Side chains at a minibinder's interface with the mannose-6-phosphate receptor

Target, the fibronectin type-II domain of the human cation-independent mannose-6-phosphate receptor: DGCTLTDEQLLYSFNLSSLSTSTFKVTRDSRTYSVGVCTFAVGPEQGGCKDGGVCLLSGTKGASFGRLQSMKLDYRHQDEAVVLSYVNGDRCPPETDDGVPCVFPFIFNGKSYEECIIESRAKLWCSTTADYDRDHEWGFCRHSNSYRTSSIIFKCDEDEDIGRPQVFSEVRGCDVTFEWKTKVVCPP

Starting minibinder, 93 residues: SEAFRRQRAFLEQYIRDIAQGHQRRMAELRRKLADAQRRLRTAGGGRARALRARIRQLHERLARNRAWHRMATGNVRQHLRELARAEARSGDN

In silico complex, binder last:
């Protein structure tokens, strides 16, 4: 069973299969993620999230934060946490040459853009705020050679039923970590 | 000899990590216990009965976690003893 983690020194197994029967939507700062535990995060109707175990949703589009096929389960003894990770998602979003993250979508001349553009510049550029027309903060794009990843940190809490994930951290649109308190990962 | 040193270091760190996780878990349970005890001081009737049951449950969780920690640590210490015996048999001095 691919949704089970066995620790050979503890001689104990953590089984997350009960969490794999549904997906979980989590919103932070107007960004909505769909989270799958040992399963695809979205059905075939959701575009743009190829084989994702975690997907950032944008209407009918999405971005994969790691492929289900890359799934890895680990146990972090110092926090008594089960960690589920996905890697090899979509390419990380671009940053400016100065290392400042591009913000998508952004408004330029009253239009919304979800990618670097060349309008009015000699090279591809992006806004570093959601509204260029207001803020005039921008930079030339540098595309990333890194791919999006995600992690779900499951913490034992015997007072919870299955619980639900919450966004713990986000790094430059490239990595997202969730924390999930649940009785499912409590030892006997 | 280098392989034995690496494995020994790994197991020793494993014990420290287990201890750290156990300490954090026990602190969380003690906080829940203190909160339940505090609430009981101003509760009556059915609420007081529920809080006393919760306090008993929390004491049981504390006991189970202590026992689990003893067992987990014991298992890893046994691996360390087995490693030491294997090192002695290999002729590494």

The target site has a largely nonpolar patch (Leu10, Leu11, Tyr12, Phe14, Pro187, Pro188), polar residues at Glu8, Gln9 and His77 to Glu80, and an acidic loop after Cys156 (Asp157, Glu158, Asp159). The binder meets it with two helices. All structures and outcomes here are computed rather than measured, with each substitution judged by how a predictive model rates the interface.

What does Arg25Ile do? Binder Arg25, in helix 1, rests against target Glu80 and Cys156 and hydrogen-bonds to the latter's backbone.

Result: The mutant is predicted to bind far worse than the start and cannot be placed reliably. Isoleucine probably lacks the reach and polar tip needed here.

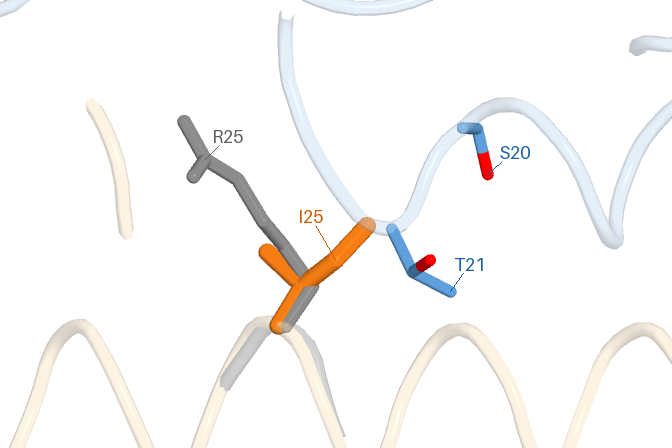
Arg25Ile near target Ser20 and Thr21, with the old binder laid onto the new pose (old side chain gray, new orange, target residues blue). These views use one predicted model apiece and draw its polar contacts as dashes; some don't hold up in repeat predictions, and the text doesn't count them.

What about Gly21Ser/Arg25Ile? The same arginine is replaced along with binder Gly21, which grazes target His77 to Glu80.

Result: This pair also scores far below the start, and its placement is uncertain. Serine does not make up for the missing arginine, though its own effect is unknown.

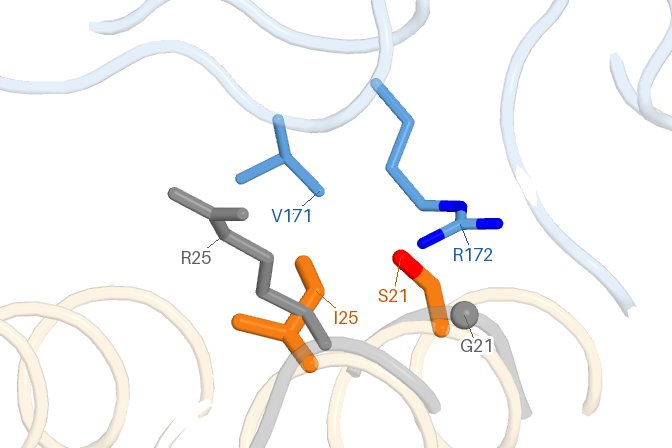
Gly21Ser/Arg25Ile near target Val171 and Arg172, with the old binder overlaid on the new pose.

How does His79Gln fare? Binder His79, in helix 2, only just reaches target Gln9.

Result: It is predicted to bind better and becomes the running best. The glutamine merely brushes target Glu8 and Gln9, but binder Phe10 and Val76 now pack against that Gln9, so the benefit may be indirect.

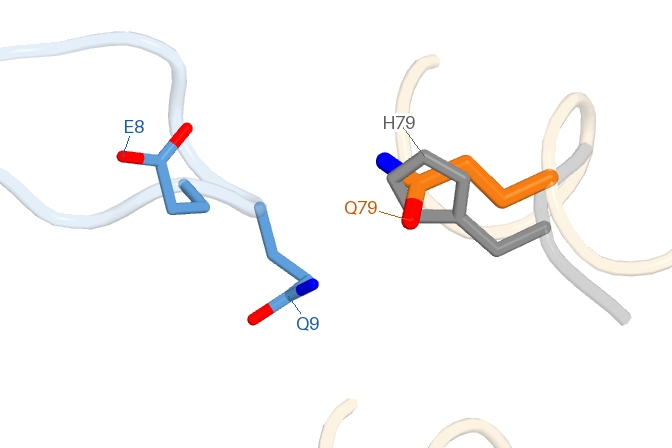
His79Gln beside target Glu8 and Gln9.

What follows from Tyr14Ile? In helix 1, binder Tyr14 hydrogen-bonds to target Asp7 and His77 and lies against Gln9 and His77.

Result: The substitution is predicted to be helpful and is carried forward. Isoleucine keeps the packing without the hydrogen bonds. Binder Ile18 shifts from target His77 to Leu10, and binder Arg24 from target Asp79 to Glu80, suggesting that a smaller side chain lets the helix settle differently.

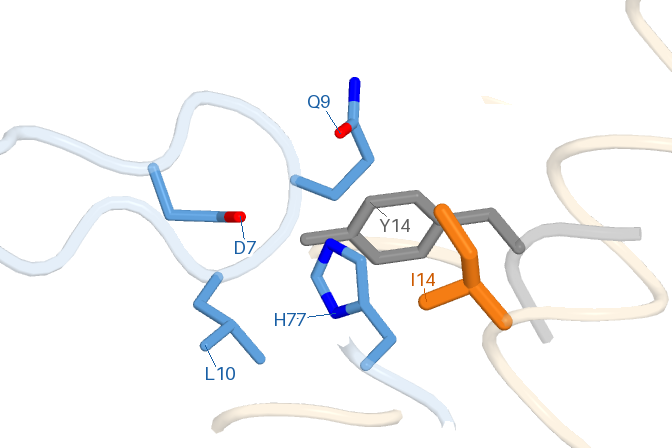
Tyr14Ile with target Asp7, Gln9, Leu10 and His77.

How does Trp68Ile compare? Binder Trp68, in helix 2, covers target Leu10, Tyr12, Pro187 and Pro188.

Result: The mutant is expected to be a weaker binder than the running best. Isoleucine reaches only target Tyr12, and binder Asn75 loses its hydrogen bond to the target backbone. A broad ring probably fits this patch better.

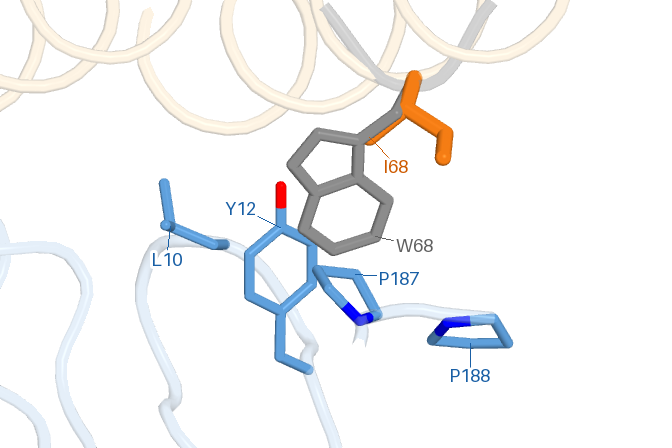
Trp68Ile with target Leu10, Tyr12, Pro187 and Pro188.

What happens with Asn75Leu? Binder Asn75, in helix 2, hydrogen-bonds to the backbone of target Leu10 and touches Leu11.

Result: It scores far below the running best. Leucine touches both target residues but cannot form that bond, and binder Trp68 loses contact with target Tyr12. Either loss may contribute in this sequence background.

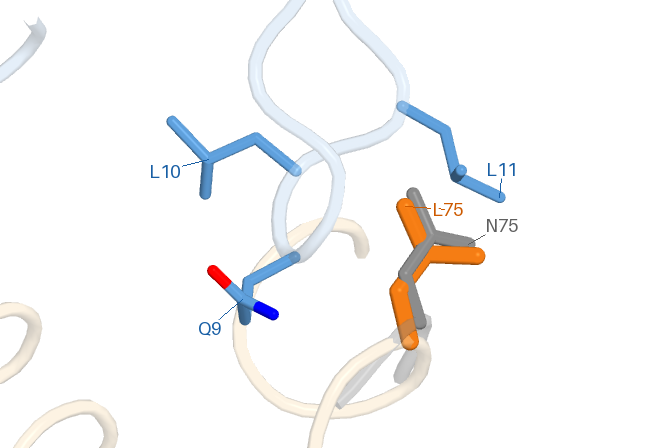
Asn75Leu with target Gln9, Leu10 and Leu11.

What is the effect of Arg61Asn? Binder Arg61, in helix 2, forms salt bridges with target Glu158 and Asp159.

Result: Predicted to be beneficial, it joins the running best. Asparagine gives up the bridges but still lies against target Glu158, while the backbones of binder Gly21 and His22 gain hydrogen bonds to target Gln78 and Glu80, respectively. A shorter side chain may let helix 1 seat better.

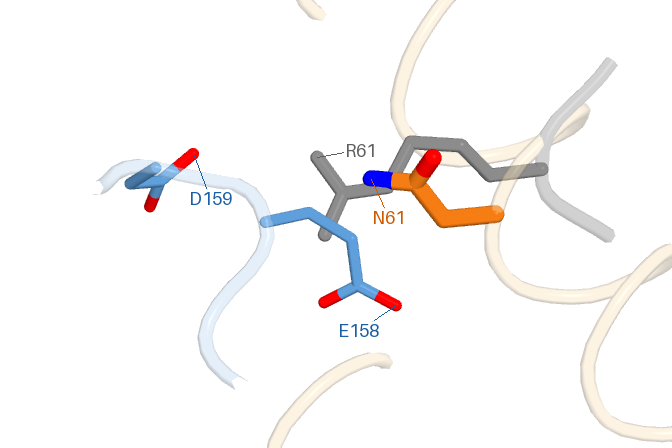
Arg61Asn with target Glu158 and Asp159.

How does Arg25Tyr fare? Binder Arg25 now contacts target Cys156 and forms a salt bridge with target Glu80.

Result: A far weaker binder is expected, with no dependable pose. Tyrosine, like isoleucine, lacks the positive charge and flexibility that probably suit these acidic surroundings.

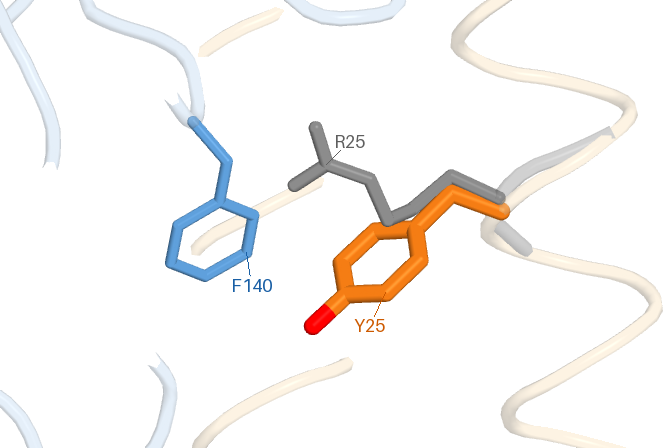
Arg25Tyr near target Phe140, with the old binder overlaid on the new pose.

What does Asp17Phe do? Binder Asp17, in helix 1, sits against target His77 and Gln78.

Result: The substitution is predicted to be harmful. Phenylalanine keeps both neighbors, but the backbone hydrogen bonds of binder Gly21 and His22 disappear, perhaps because its bulk shifts the helix.

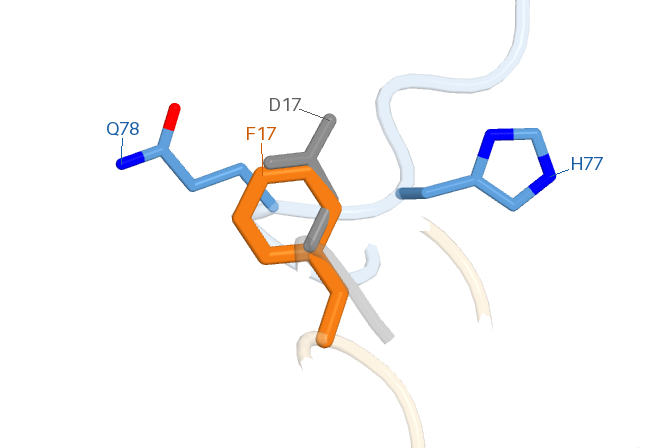
Asp17Phe with target His77 and Gln78.

What about Ile14Val/Trp68Phe? Binder Ile14 touches target Gln9 and His77, while binder Trp68 spans target Leu10, Tyr12, Phe14, Pro187 and Pro188.

Result: The pair is predicted to be neutral and is not kept. Valine preserves the isoleucine's contacts, and phenylalanine retains target Tyr12 and Pro187. Binder Ile18 and Asn75 gain packing against target Leu10, possibly compensating for the smaller ring.

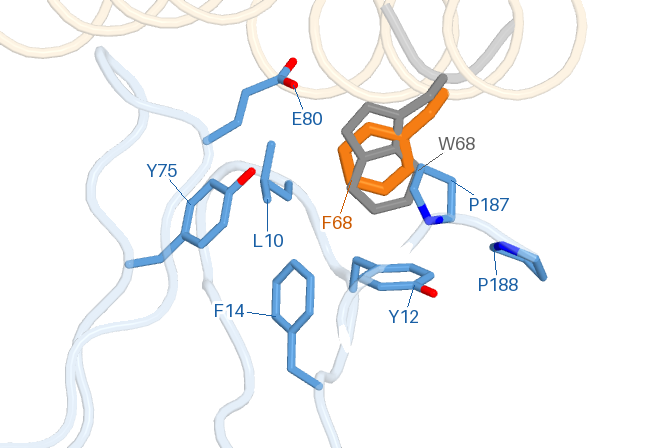
Trp68Phe with target residues including Leu10, Tyr12, Phe14 and Pro187.

And Trp68Leu? It replaces the same binder tryptophan across the target's nonpolar patch.

Result: This mutant is predicted to bind far worse. Leucine reaches only target Pro187, and binder Asn75 moves its hydrogen bond from target Leu10 to Gln9. Together with the isoleucine and phenylalanine variants, this suggests a preference for an aromatic face.

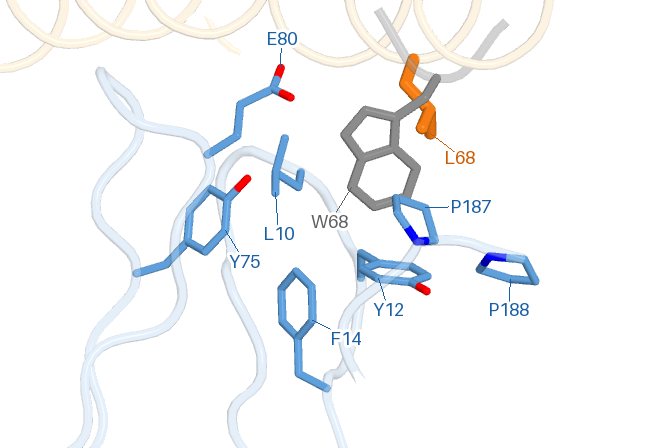
Trp68Leu with target residues including Leu10, Tyr12, Phe14 and Pro187.

How does Asn75Leu behave with binder Asn61 in place? Binder Asn75 still bonds to the backbone of target Leu10 and touches Leu11.

Result: Here it is predicted to be harmless, and the running best stands. Leucine packs against target Leu10, and binder Gln79 switches its hydrogen bond from the backbone of target Glu8 to that of Gln9. The contacts do not clearly explain why the earlier penalty vanishes.

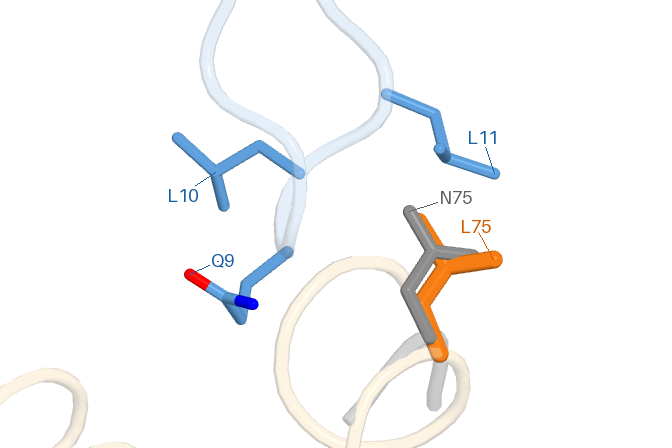
Asn75Leu beside target Gln9, Leu10 and Leu11.

What comes of Gln20Asn/Ala72Leu? Binder Gln20, in helix 1, grazes target Gln78, and binder Ala72, in helix 2, scarcely reaches target Gln9 and Leu10.

Result: The pair scores about level with the running best and is set aside. Binder Asn20 stays peripheral and binder Leu72 reaches target Tyr12, but binder Ile14 loses target Gln9 and His77. The gains and losses may cancel.

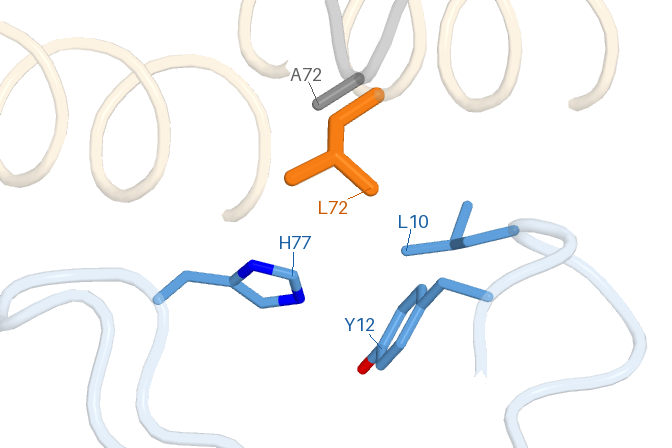
Ala72Leu with target Leu10, Tyr12 and His77.

What does Asn61Lys do? Binder Asn61 lies against target Glu158 in the acidic loop.

Result: It is predicted to be strongly deleterious. Lysine touches the same glutamate without a salt bridge, and binder Gly21 and His22 lose their backbone hydrogen bonds. As with arginine, a long positive side chain seems to fit poorly despite the nearby acids.

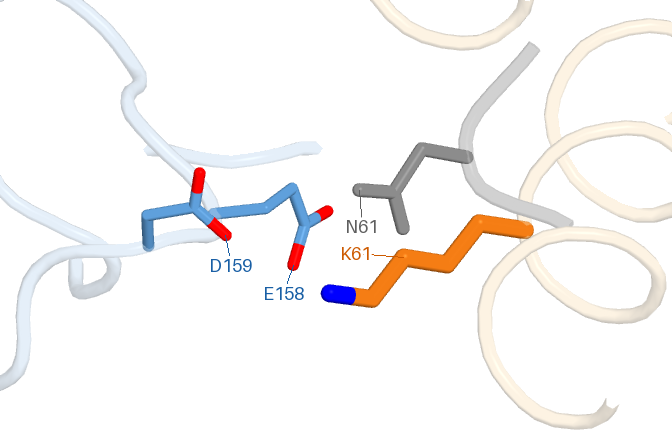
Asn61Lys with target Glu158 and Asp159.

How does Arg54Asn compare? Binder Arg54, in helix 2, forms a salt bridge with target Asp159.

Result: The mutant scores far below the running best, and its position on the target is uncertain. Short, neutral asparagine presumably cannot replace that charge pairing.

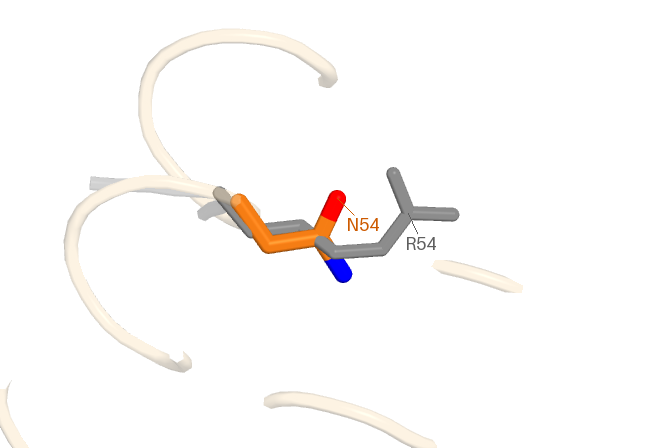
Arg54Asn, with the old binder overlaid on the new pose and no target residue close enough to draw.

What happens with Ile18Leu/Ala72Leu? Binder Ile18, in helix 1, rests on target His77, and binder Ala72 lightly touches target Gln9 and Leu10.

Result: The pair is predicted to bind slightly better and becomes the running best. Binder Leu18 contacts target Leu10 and His77, and binder Leu72 contacts target Leu10 and Tyr12, though binder Trp68 gives up target Leu10 and Pro188. Fuller nonpolar packing may explain the gain, but neither substitution can be credited alone.

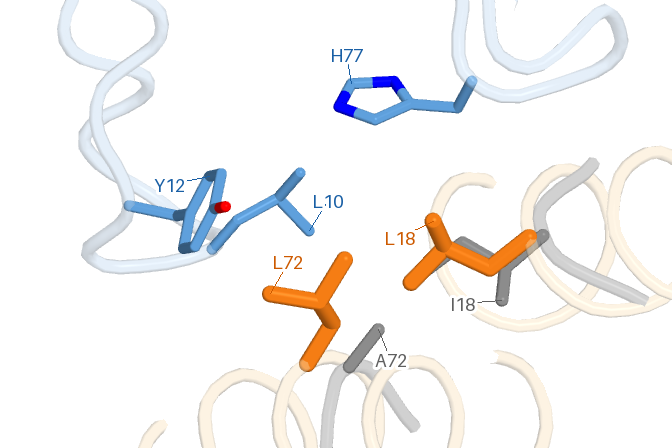
Ile18Leu/Ala72Leu with target Leu10, Tyr12 and His77.

What is the effect of Asn61Asp? Binder Asn61 still sits against target Glu158.

Result: It is predicted to be neutral, so asparagine stays. Aspartate keeps the contact despite bringing like charges together, suggesting that short length matters more here than complementary charge.

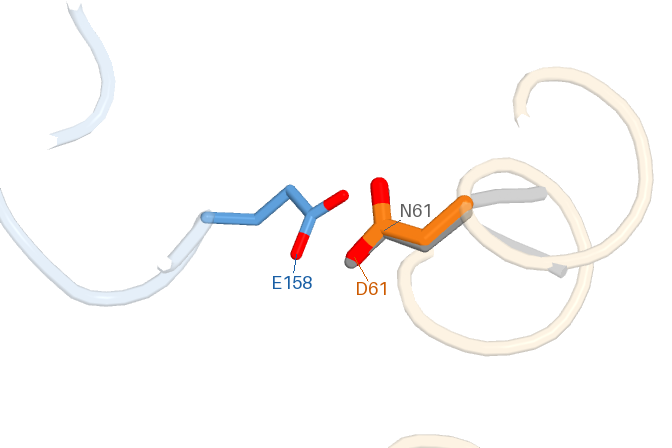
Asn61Asp beside target Glu158.

How does Phe10Ala fare? Binder Phe10, in helix 1, leans on target Gln9.

Result: The substitution is predicted to be harmless but is not adopted. Alanine makes no consistent target contact, so the ring probably contributes little.

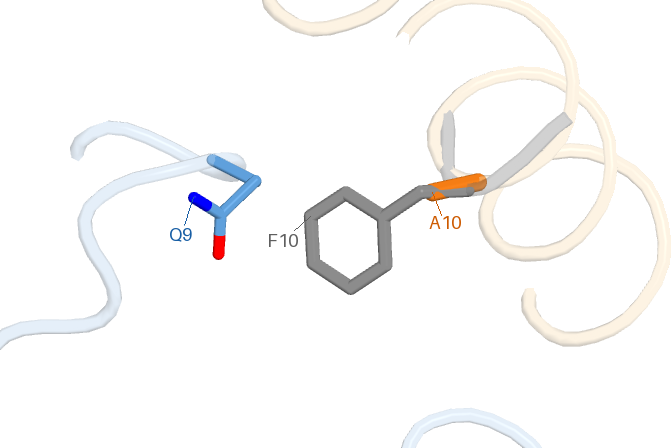
Phe10Ala with target Gln9.

The overall best design carries Tyr14Ile/Ile18Leu/Arg61Asn/Ala72Leu/His79Gln. It is predicted to bind far better than the start, with a confidently modelled interface.

Its sequence: SEAFRRQRAFLEQIIRDLAQGHQRRMAELRRKLADAQRRLRTAGGGRARALRARIRQLHENLARNRAWHRMLTGNVRQQLRELARAEARSGDN

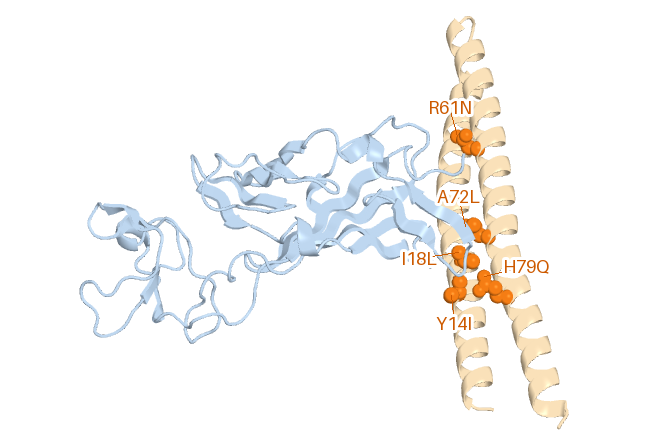
The final complex, with the target pale blue, the binder pale orange and side chains that differ from the start as orange spheres.

The predictions favor a binder that covers the target's nonpolar patch with an aromatic residue at position 68, supported by leucines at 18 and 72. They prefer a compact nonpolar side chain at binder position 14, against target Gln9 and His77, and glutamine over histidine at binder position 79. Facing the acidic loop, they favor keeping binder Arg25 and Arg54, with a short asparagine or aspartate at 61.

On the binder, the predictions argue against isoleucine or tyrosine at 25, asparagine at 54, long positive side chains at 61, isoleucine or leucine at 68, and phenylalanine at 17. Asparagine is the safer choice at 75, where leucine is tolerated in only one of the two backgrounds tried, while the ring at 10 appears dispensable.